# Refining a nanobody against SepF

The target is the cell division protein SepF from the TACK group of archaea, possibly a single domain of it: MRSESQKALYYVTSYSIKTEEDVRKVKEDVRNNFIVILRITPLLERGREITIKVINQIYEYVVSMGGDMARLGEDRIVLTPPGVRIWRDMGT

The starting binder is a nanobody: EVQLQASGGGLVQAGGSLRLSCAASRSVRRFILMGWYRQAPGKQRELVASINPLGFYDYPDSVKGRFAISRDNAENTVYLQMNSLKPEDTAVYYCNTRAFGGRQFWGQGTQVTVSS

The predicted pose of the binder on its target:
Amino acid sequence: MRSESQKALYYVTSYSIKTEEDVRKVKEDVRNNFIVILRITPLLERGREITIKVINQIYEYVVSMGGDMARLGEDRIVLTPPGVRIWRDMGT
Amino acid sequence: EVQLQASGGGLVQAGGSLRLSCAASRSVRRFILMGWYRQAPGKQRELVASINPLGFYDYPDSVKGRFAISRDNAENTVYLQMNSLKPEDTAVYYCNTRAFGGRQFWGQGTQVTVSS
């Protein structure tokens, strides 16, 4: 194991997603223990159908690997790797 | 294996409203898409509404602005609110879910009949 002291267990990153090709980078980041905050406005501007398609691809990957995913308001989503859970209220 | 139970159909006059419900027999967290399809006699089954686990939804132009889909993950239930109904909306309505890996499950249909 090449553990370097001072390396964070998880990193947080944030960026926009616009195309299906961007899904590869999103998957890679979550696989590498990044918490990813995605701004989806550019996807929404391309249409509802492509937005749902892209979000579904990401959802299937993240949940299948043991991560979590949730909406942050109207135009962002948060993705977490395994080991990081998103707290939700009991009434939701 | 999941069972889907659709309900809420019936006879309604044009311009009226109905609300369909689709209850799943187990947790829907592992389902990518839940939706409603309809089939009129002699026609192919067509998508009416879909919603993903984060609440993103889509509709074909024929129902856009009149139908609204929603889901209650705690109750494992998906709803379809149908407003401004037209005779063309007459069909058997089926709920459907797509699991991870693309496998689909279908509920029993519920008849919606819109009279003029």

The site centers on a SepF helix that carries hydrophobic Ile52, Ile55 and Val63, aromatic Tyr59, and polar or charged Arg48, Asn56 and Glu60. Neighboring target strands add Met69, Arg71 and Ile77. The nanobody meets this surface with all three of its binding loops, CDR1, CDR2 and CDR3. Numbering is sequential along each chain rather than by an antibody scheme, and every replacement is in the binder.

All structures here are computed, and effects on binding are estimated from those models rather than measured.

1. Changing arginine 29 to aspartate and tyrosine 57 to serine is predicted to impair binding severely. Arg29 forms a salt bridge with target Asp68, and Tyr57 lies against target Arg48. The variant cannot be placed reliably on SepF, but aspartate would plausibly turn an attraction into a repulsion.

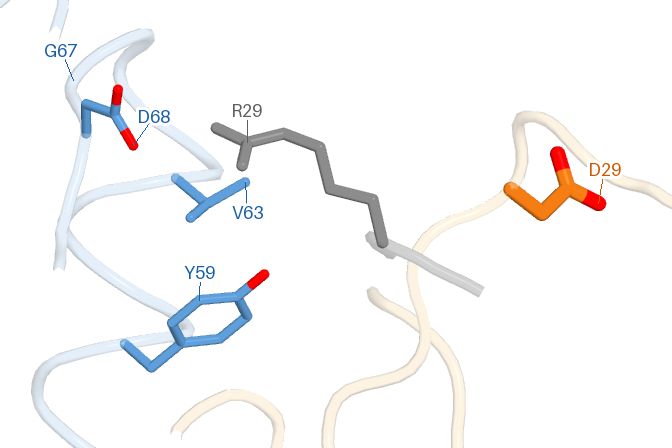
Arginine 29 to aspartate, overlaid on the earlier pose, with the old side chain gray, the new one orange, and target residues including Tyr59, Val63 and Asp68 blue. Throughout, dashed lines are the polar contacts of just the one model drawn; a bond that most other predictions lack is treated as absent in the text.

2. With arginine 30 to leucine and phenylalanine 56 to tyrosine, the variant ranks far lower than the start. Arg30 only grazes the target, whereas Phe56 nestles among target Ile40, Thr51, Ile55 and Arg71. A hydroxyl may be costly to bury there, though no dependable model of the new interface emerges.

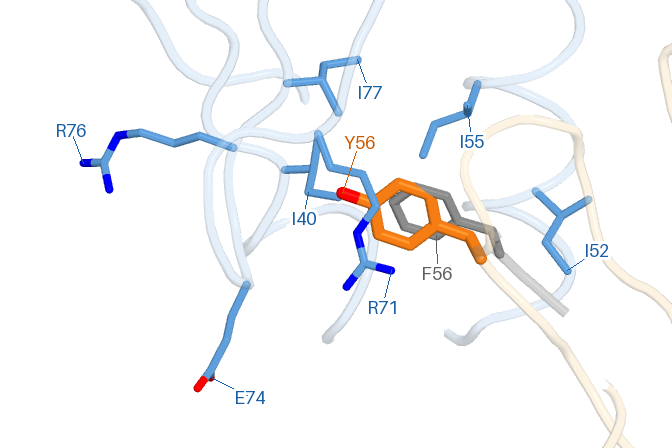
Phenylalanine 56 to tyrosine near target Ile40, Ile55 and Arg71.

3. Arginine 29 to alanine, paired with tyrosine 57 to threonine, is strongly disfavored by the calculation. Alanine cannot reproduce the salt bridge to target Asp68 and offers little surface to target Val63. The binding mode is uncertain, so neither replacement can be singled out.

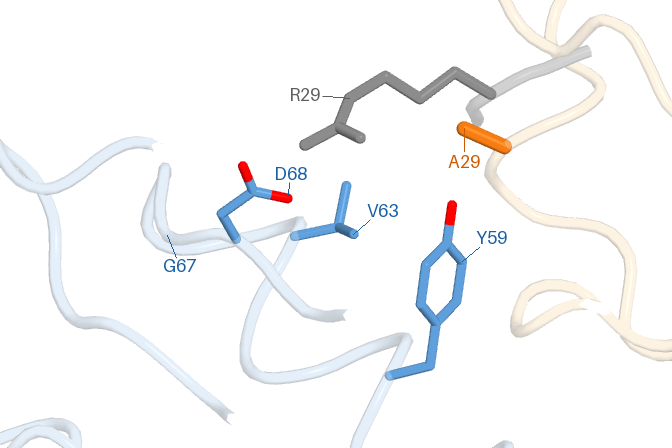
Arginine 29 to alanine beside target Tyr59, Val63 and Asp68.

4. A variant carrying arginine 29 to valine and leucine 33 to isoleucine is predicted to bind much worse. Valine lacks arginine's charge and reach, while isoleucine reshapes a side chain that only brushes target Ile52 and Asn56. Their new contacts cannot be read with confidence.

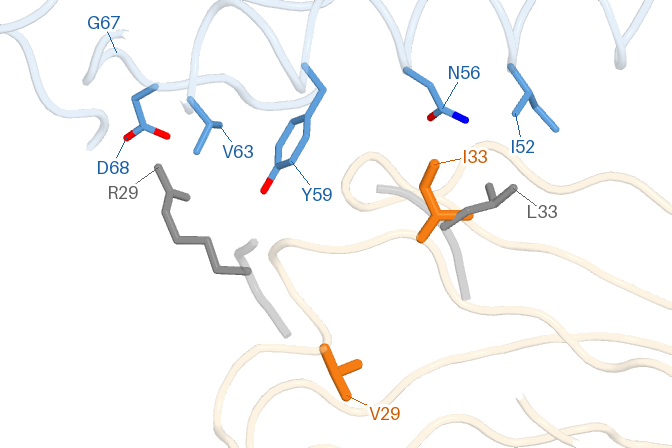
Arginine 29 to valine and leucine 33 to isoleucine, overlaid on the earlier pose near target Ile52, Asn56 and Asp68.

5. Arginine 29 to serine with leucine 33 to histidine ranks far lower. Both new side chains can form hydrogen bonds, but the prediction settles on no clear arrangement. Losing Arg29 is a possible common cause with variants 1, 3 and 4, although it is never replaced alone.

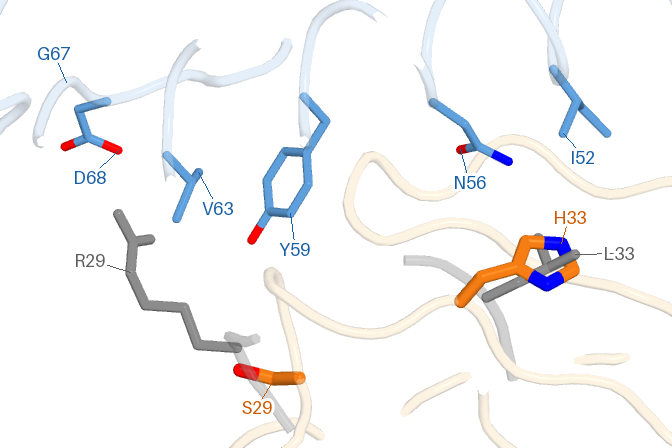
Arginine 29 to serine and leucine 33 to histidine, overlaid on the earlier pose near target Asn56, Tyr59 and Asp68.

6. Changing asparagine 52 to histidine and leucine 54 to tryptophan is predicted to destabilize the complex greatly. The binder's Asn52 hydrogen-bonds to target Asn56, and Leu54 fits against target Tyr59, Met69, Ala70 and Ile77. The larger rings may crowd these spots, though there is no trustworthy pose to confirm it.

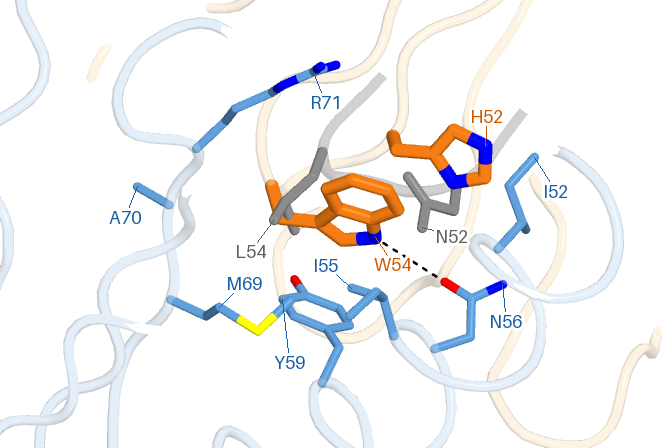
Leucine 54 to tryptophan and asparagine 52 to histidine among target Asn56, Tyr59 and Met69.

7. Glycine 55 to glutamate plus phenylalanine 56 to leucine is heavily disfavored by the calculation. Gly55 skims target Arg71, so an acid might seem a natural partner, yet the complex is poorly defined. The loop may need glycine's backbone freedom, an effect that cannot be separated here from the smaller side chain next door.

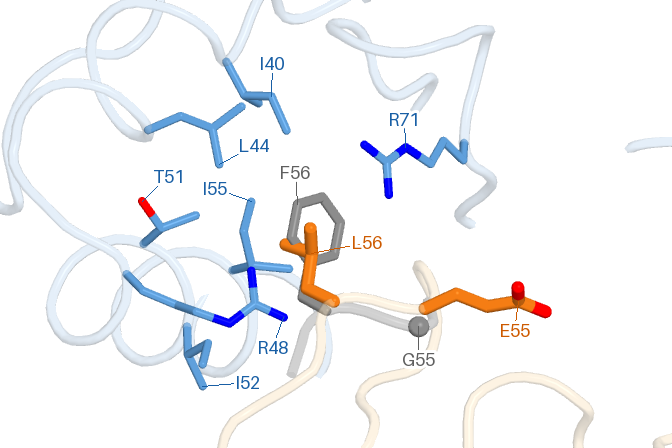
Phenylalanine 56 to leucine and glycine 55 to glutamate near target Ile52, Ile55 and Arg71.

8. With isoleucine 32 to valine and leucine 33 to glutamine, the nanobody is predicted to bind much better. Val32 keeps the packing against target Asn56 and Glu60, while Gln33 turns a marginal contact into a hydrogen bond with target Asn56. Phe56 also gains contact with target Ile52. Pairing two amides is a likely source of the gain, though valine may contribute. Both replacements are carried forward in the best design so far.

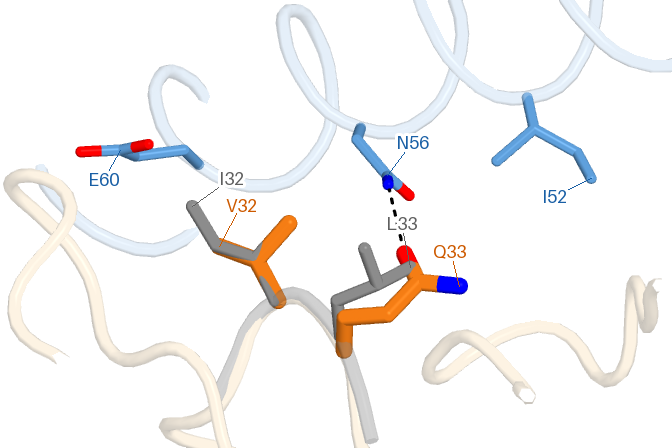
Isoleucine 32 to valine and leucine 33 to glutamine facing target Ile52, Asn56 and Glu60.

9. Phenylalanine 56 to leucine with phenylalanine 100 to proline ranks far below variant 8. In CDR3, Phe100 covers target Tyr59, Glu60 and Val63. Proline removes that broad ring and constrains the backbone, which may help explain why no convincing complex is found.

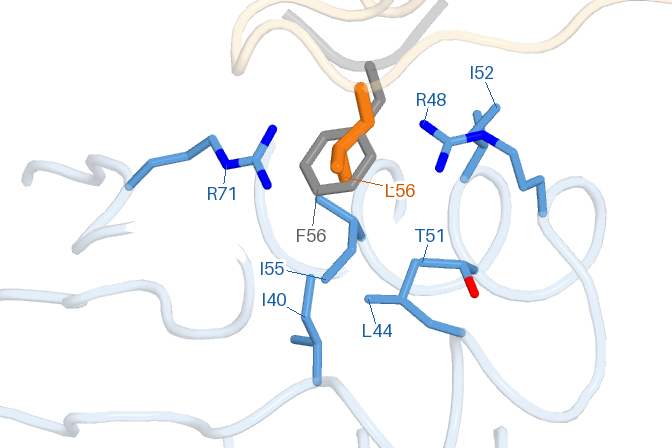
Phenylalanine 56 to leucine beside target Ile40, Ile52 and Ile55.

10. Changing leucine 54 to isoleucine and phenylalanine 56 to tryptophan is predicted to impair binding sharply. Ile54 keeps target Met69 but loses Ile77. Trp56 retains target Thr51 and Ile52 and reaches Leu44, while giving up Ile40, Ile55 and Arg71. Both side chains remain hydrophobic, so shape appears to matter in this patch.

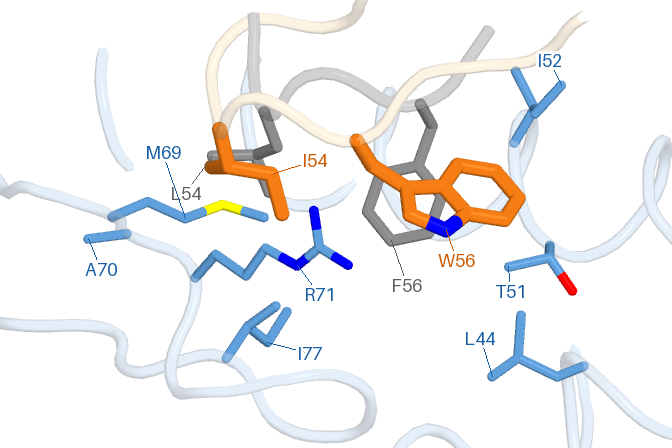
Phenylalanine 56 to tryptophan and leucine 54 to isoleucine with target Leu44, Ile52, Met69 and Ile77.

11. Methionine 34 to serine together with phenylalanine 56 to leucine is favored by the calculation. Position 34 has no consistent target contact before or after, and Leu56 keeps only target Ile52 and Ile55. Val32 gains a backbone hydrogen bond to target Asn56. Arg29 loses its backbone hydrogen bond to target Tyr59 and its salt bridge, but also escapes the like charge of target Arg88. The interface seems to resettle, although these contacts do not clearly explain the gain. This becomes the best design so far.

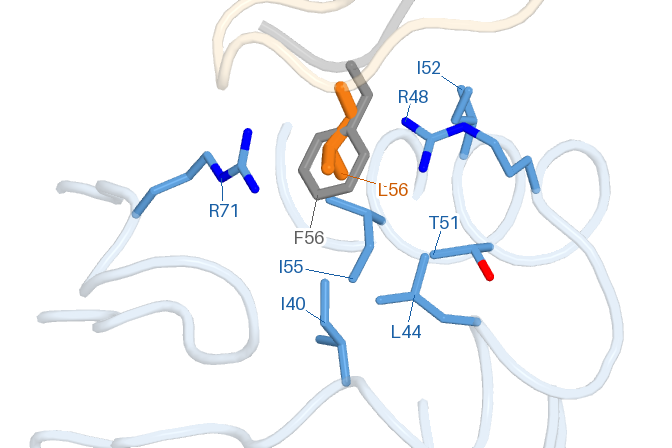
Phenylalanine 56 to leucine among target Ile52, Ile55 and Arg71.

12. Leucine 56 to phenylalanine with glycine 101 to leucine ranks lower than variant 11. The restored ring meets target Ile40, Ile55, Arg71 and Ile77 but leaves Ile52, and Leu101 preserves the backbone hydrogen bond to target Glu60. Wider contact does not ensure a better prediction, and the cost could lie at either position.

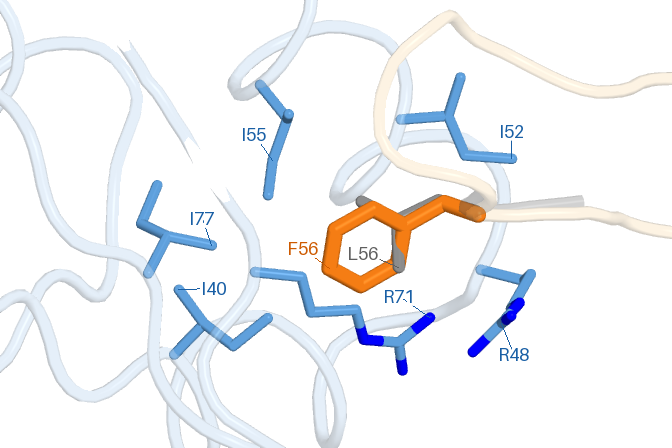
Leucine 56 to phenylalanine near target Ile40, Ile55, Arg71 and Ile77.

13. A variant with arginine 30 to histidine and proline 53 to leucine is predicted to bind far worse. Arg30 sits at the fringe near target Val63 and Ser64, while Pro53 rests on target Tyr59. Leucine may be too bulky there, but the model is too uncertain to show it.

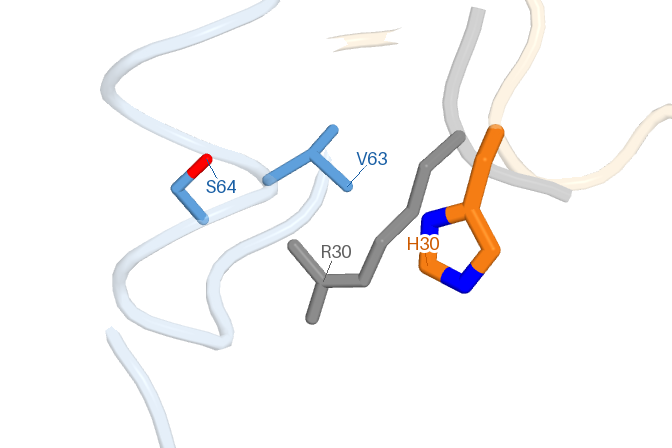
Arginine 30 to histidine, overlaid on the earlier pose beside target Val63 and Ser64.

14. Leucine 56 to aspartate and glycine 101 to leucine are together predicted to destabilize the complex severely. No reliable pose results. Aspartate would put a charge where leucine touches target Ile52 and Ile55, and stripping water from that charge is probably expensive.

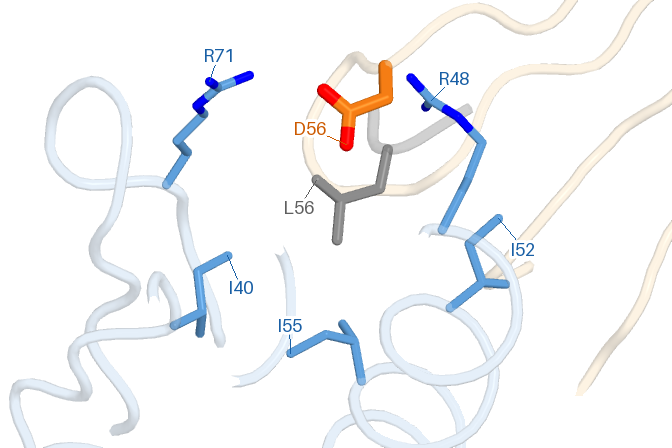
Leucine 56 to aspartate near target Ile52, Ile55 and Arg71.

15. Glutamine 33 to tyrosine with aspartate 58 to tryptophan is strongly disfavored by the calculation. Trp58 lies against target Arg48, Glu49 and Ile52, which aspartate hardly reaches, and Phe100 adds target Ser64. However, the hydrogen bonds from positions 32 and 33 to target Asn56 disappear, and Leu56 loses target Ile52. The added packing apparently cannot make up for these losses.

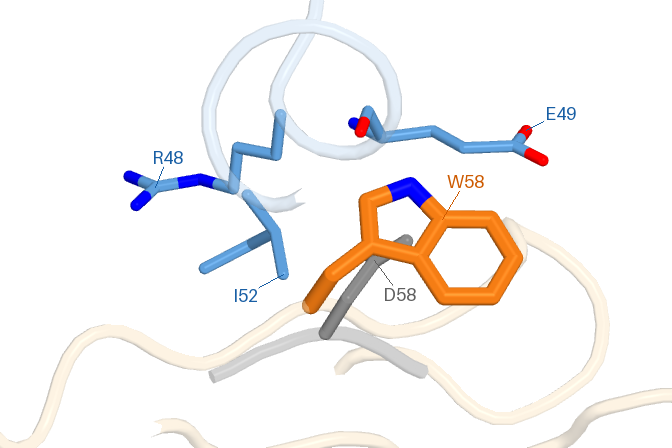
Aspartate 58 to tryptophan beside target Arg48, Glu49 and Ile52.

16. With proline 53 to tryptophan and leucine 54 to lysine, the design ranks much lower. Pro53 and Leu54 share target Tyr59, and Leu54 also meets target Met69, Arg71 and Ile77. The new contacts are unresolved, but a large ring and a positive charge seem ill suited to a largely hydrophobic patch bordered by arginine.

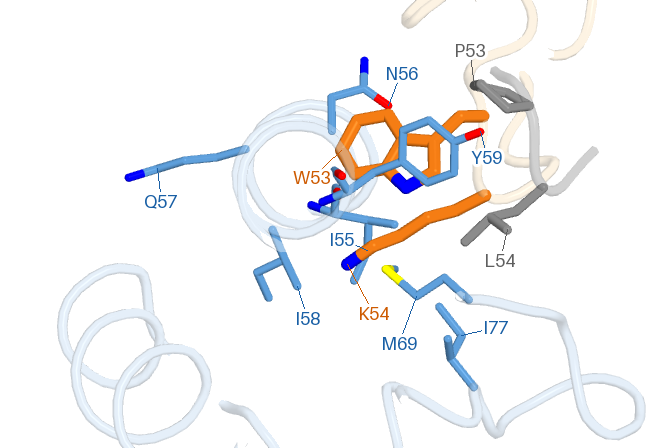
Leucine 54 to lysine and proline 53 to tryptophan, overlaid on the earlier pose near target Tyr59, Met69 and Ile77.

17. Changing leucine 56 to valine and phenylalanine 100 to glutamine is predicted to impair binding greatly. Valine may fall short of target Ile52 and Ile55, and glutamine offers no aromatic face to target Tyr59 and Val63. Without a well-defined complex, both explanations remain tentative.

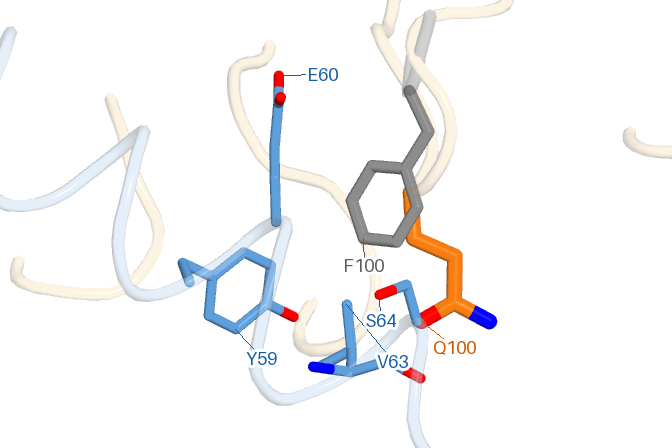
Phenylalanine 100 to glutamine facing target Tyr59, Glu60 and Val63.

18. Leucine 56 to isoleucine with phenylalanine 100 to proline gives a variant predicted to bind much worse. As in variant 9, the ring over the target helix is gone and the binder's placement is uncertain. Isoleucine branches closer to the backbone than leucine and may also fit target Ile52 and Ile55 less well.

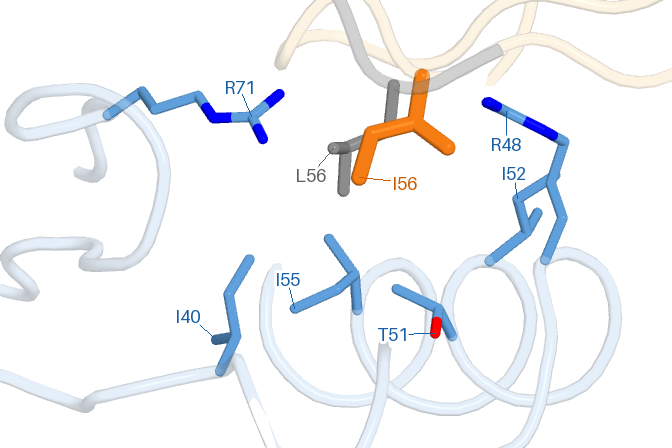
Leucine 56 to isoleucine among target Ile52, Ile55 and Arg71.

19. Proline 53 to alanine with tyrosine 57 to threonine ranks higher than variant 11, and both replacements are kept. Ala53 still rests on target Tyr59, and Thr57 retains the backbone hydrogen bond to target Arg48. Asp58 now packs against target Ile52, while Val32 loses its backbone hydrogen bond. Smaller residues may let CDR2 settle more comfortably. Thr57 also appears in variant 3, suggesting that the loss there comes from its partner replacement or the different background.

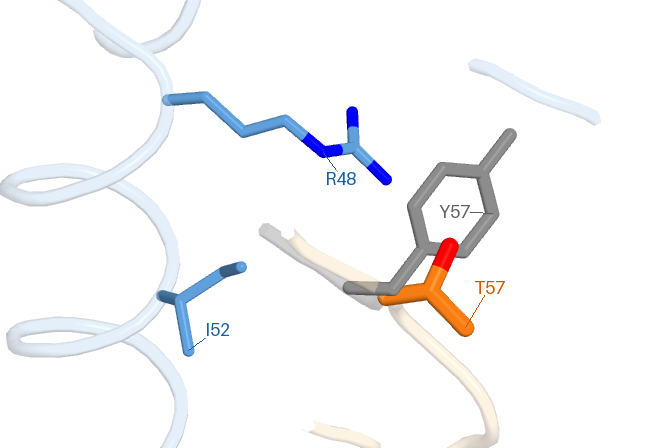
Tyrosine 57 to threonine beside target Arg48 and Ile52.

The best design overall is variant 19, which has a confidently modelled interface and ranks far above the start: EVQLQASGGGLVQAGGSLRLSCAASRSVRRFVQSGWYRQAPGKQRELVASINALGLTDYPDSVKGRFAISRDNAENTVYLQMNSLKPEDTAVYYCNTRAFGGRQFWGQGTQVTVSS

It differs from the starting nanobody by Val32, Gln33, Ser34, Ala53, Leu56 and Thr57.

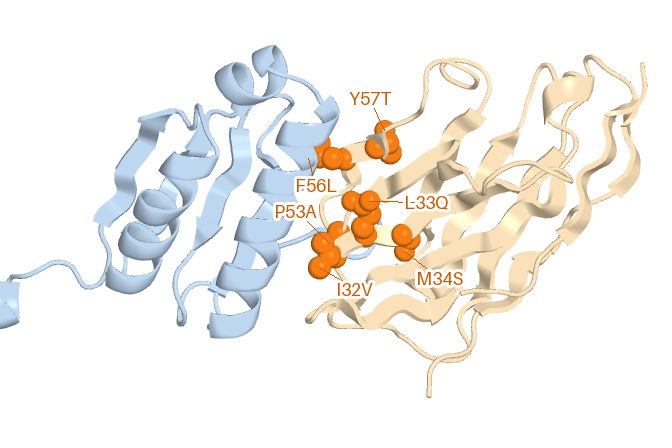
The final complex, with SepF pale blue, the nanobody pale orange, and side chains that differ from the start as orange spheres.

The predictions favor a binder that gives target Asn56 polar partners and covers the surrounding surface with well-fitting hydrophobic side chains. The binder's amides, Gln33 and Asn52, supply the hydrogen bonds, with compact Val32 alongside. Leu54 lies on target Tyr59, Met69 and Arg71, Leu56 on target Ile52, Ile55 and Arg71, and aromatic Phe100 on target Tyr59, Glu60 and Val63. A small residue suits position 53, and Asp58 meets target Arg48 and Ile52. Positions 57 and 101 make backbone hydrogen bonds to target Arg48 and Glu60, for which threonine and glycine suffice.

Because the replacements come in pairs, cautions about single positions are inferences. The calculations disfavor variants with bulky residues at binder positions 53, 54 or 58, tryptophan or tyrosine at 56, a charge at 54 through 56, or no ring at 100. They also favor keeping Arg29, even though its starting salt bridge appears dispensable. On this surface, a modest side chain that preserves the hydrogen bonds to target Asn56 is expected to serve better than a large one that simply touches more.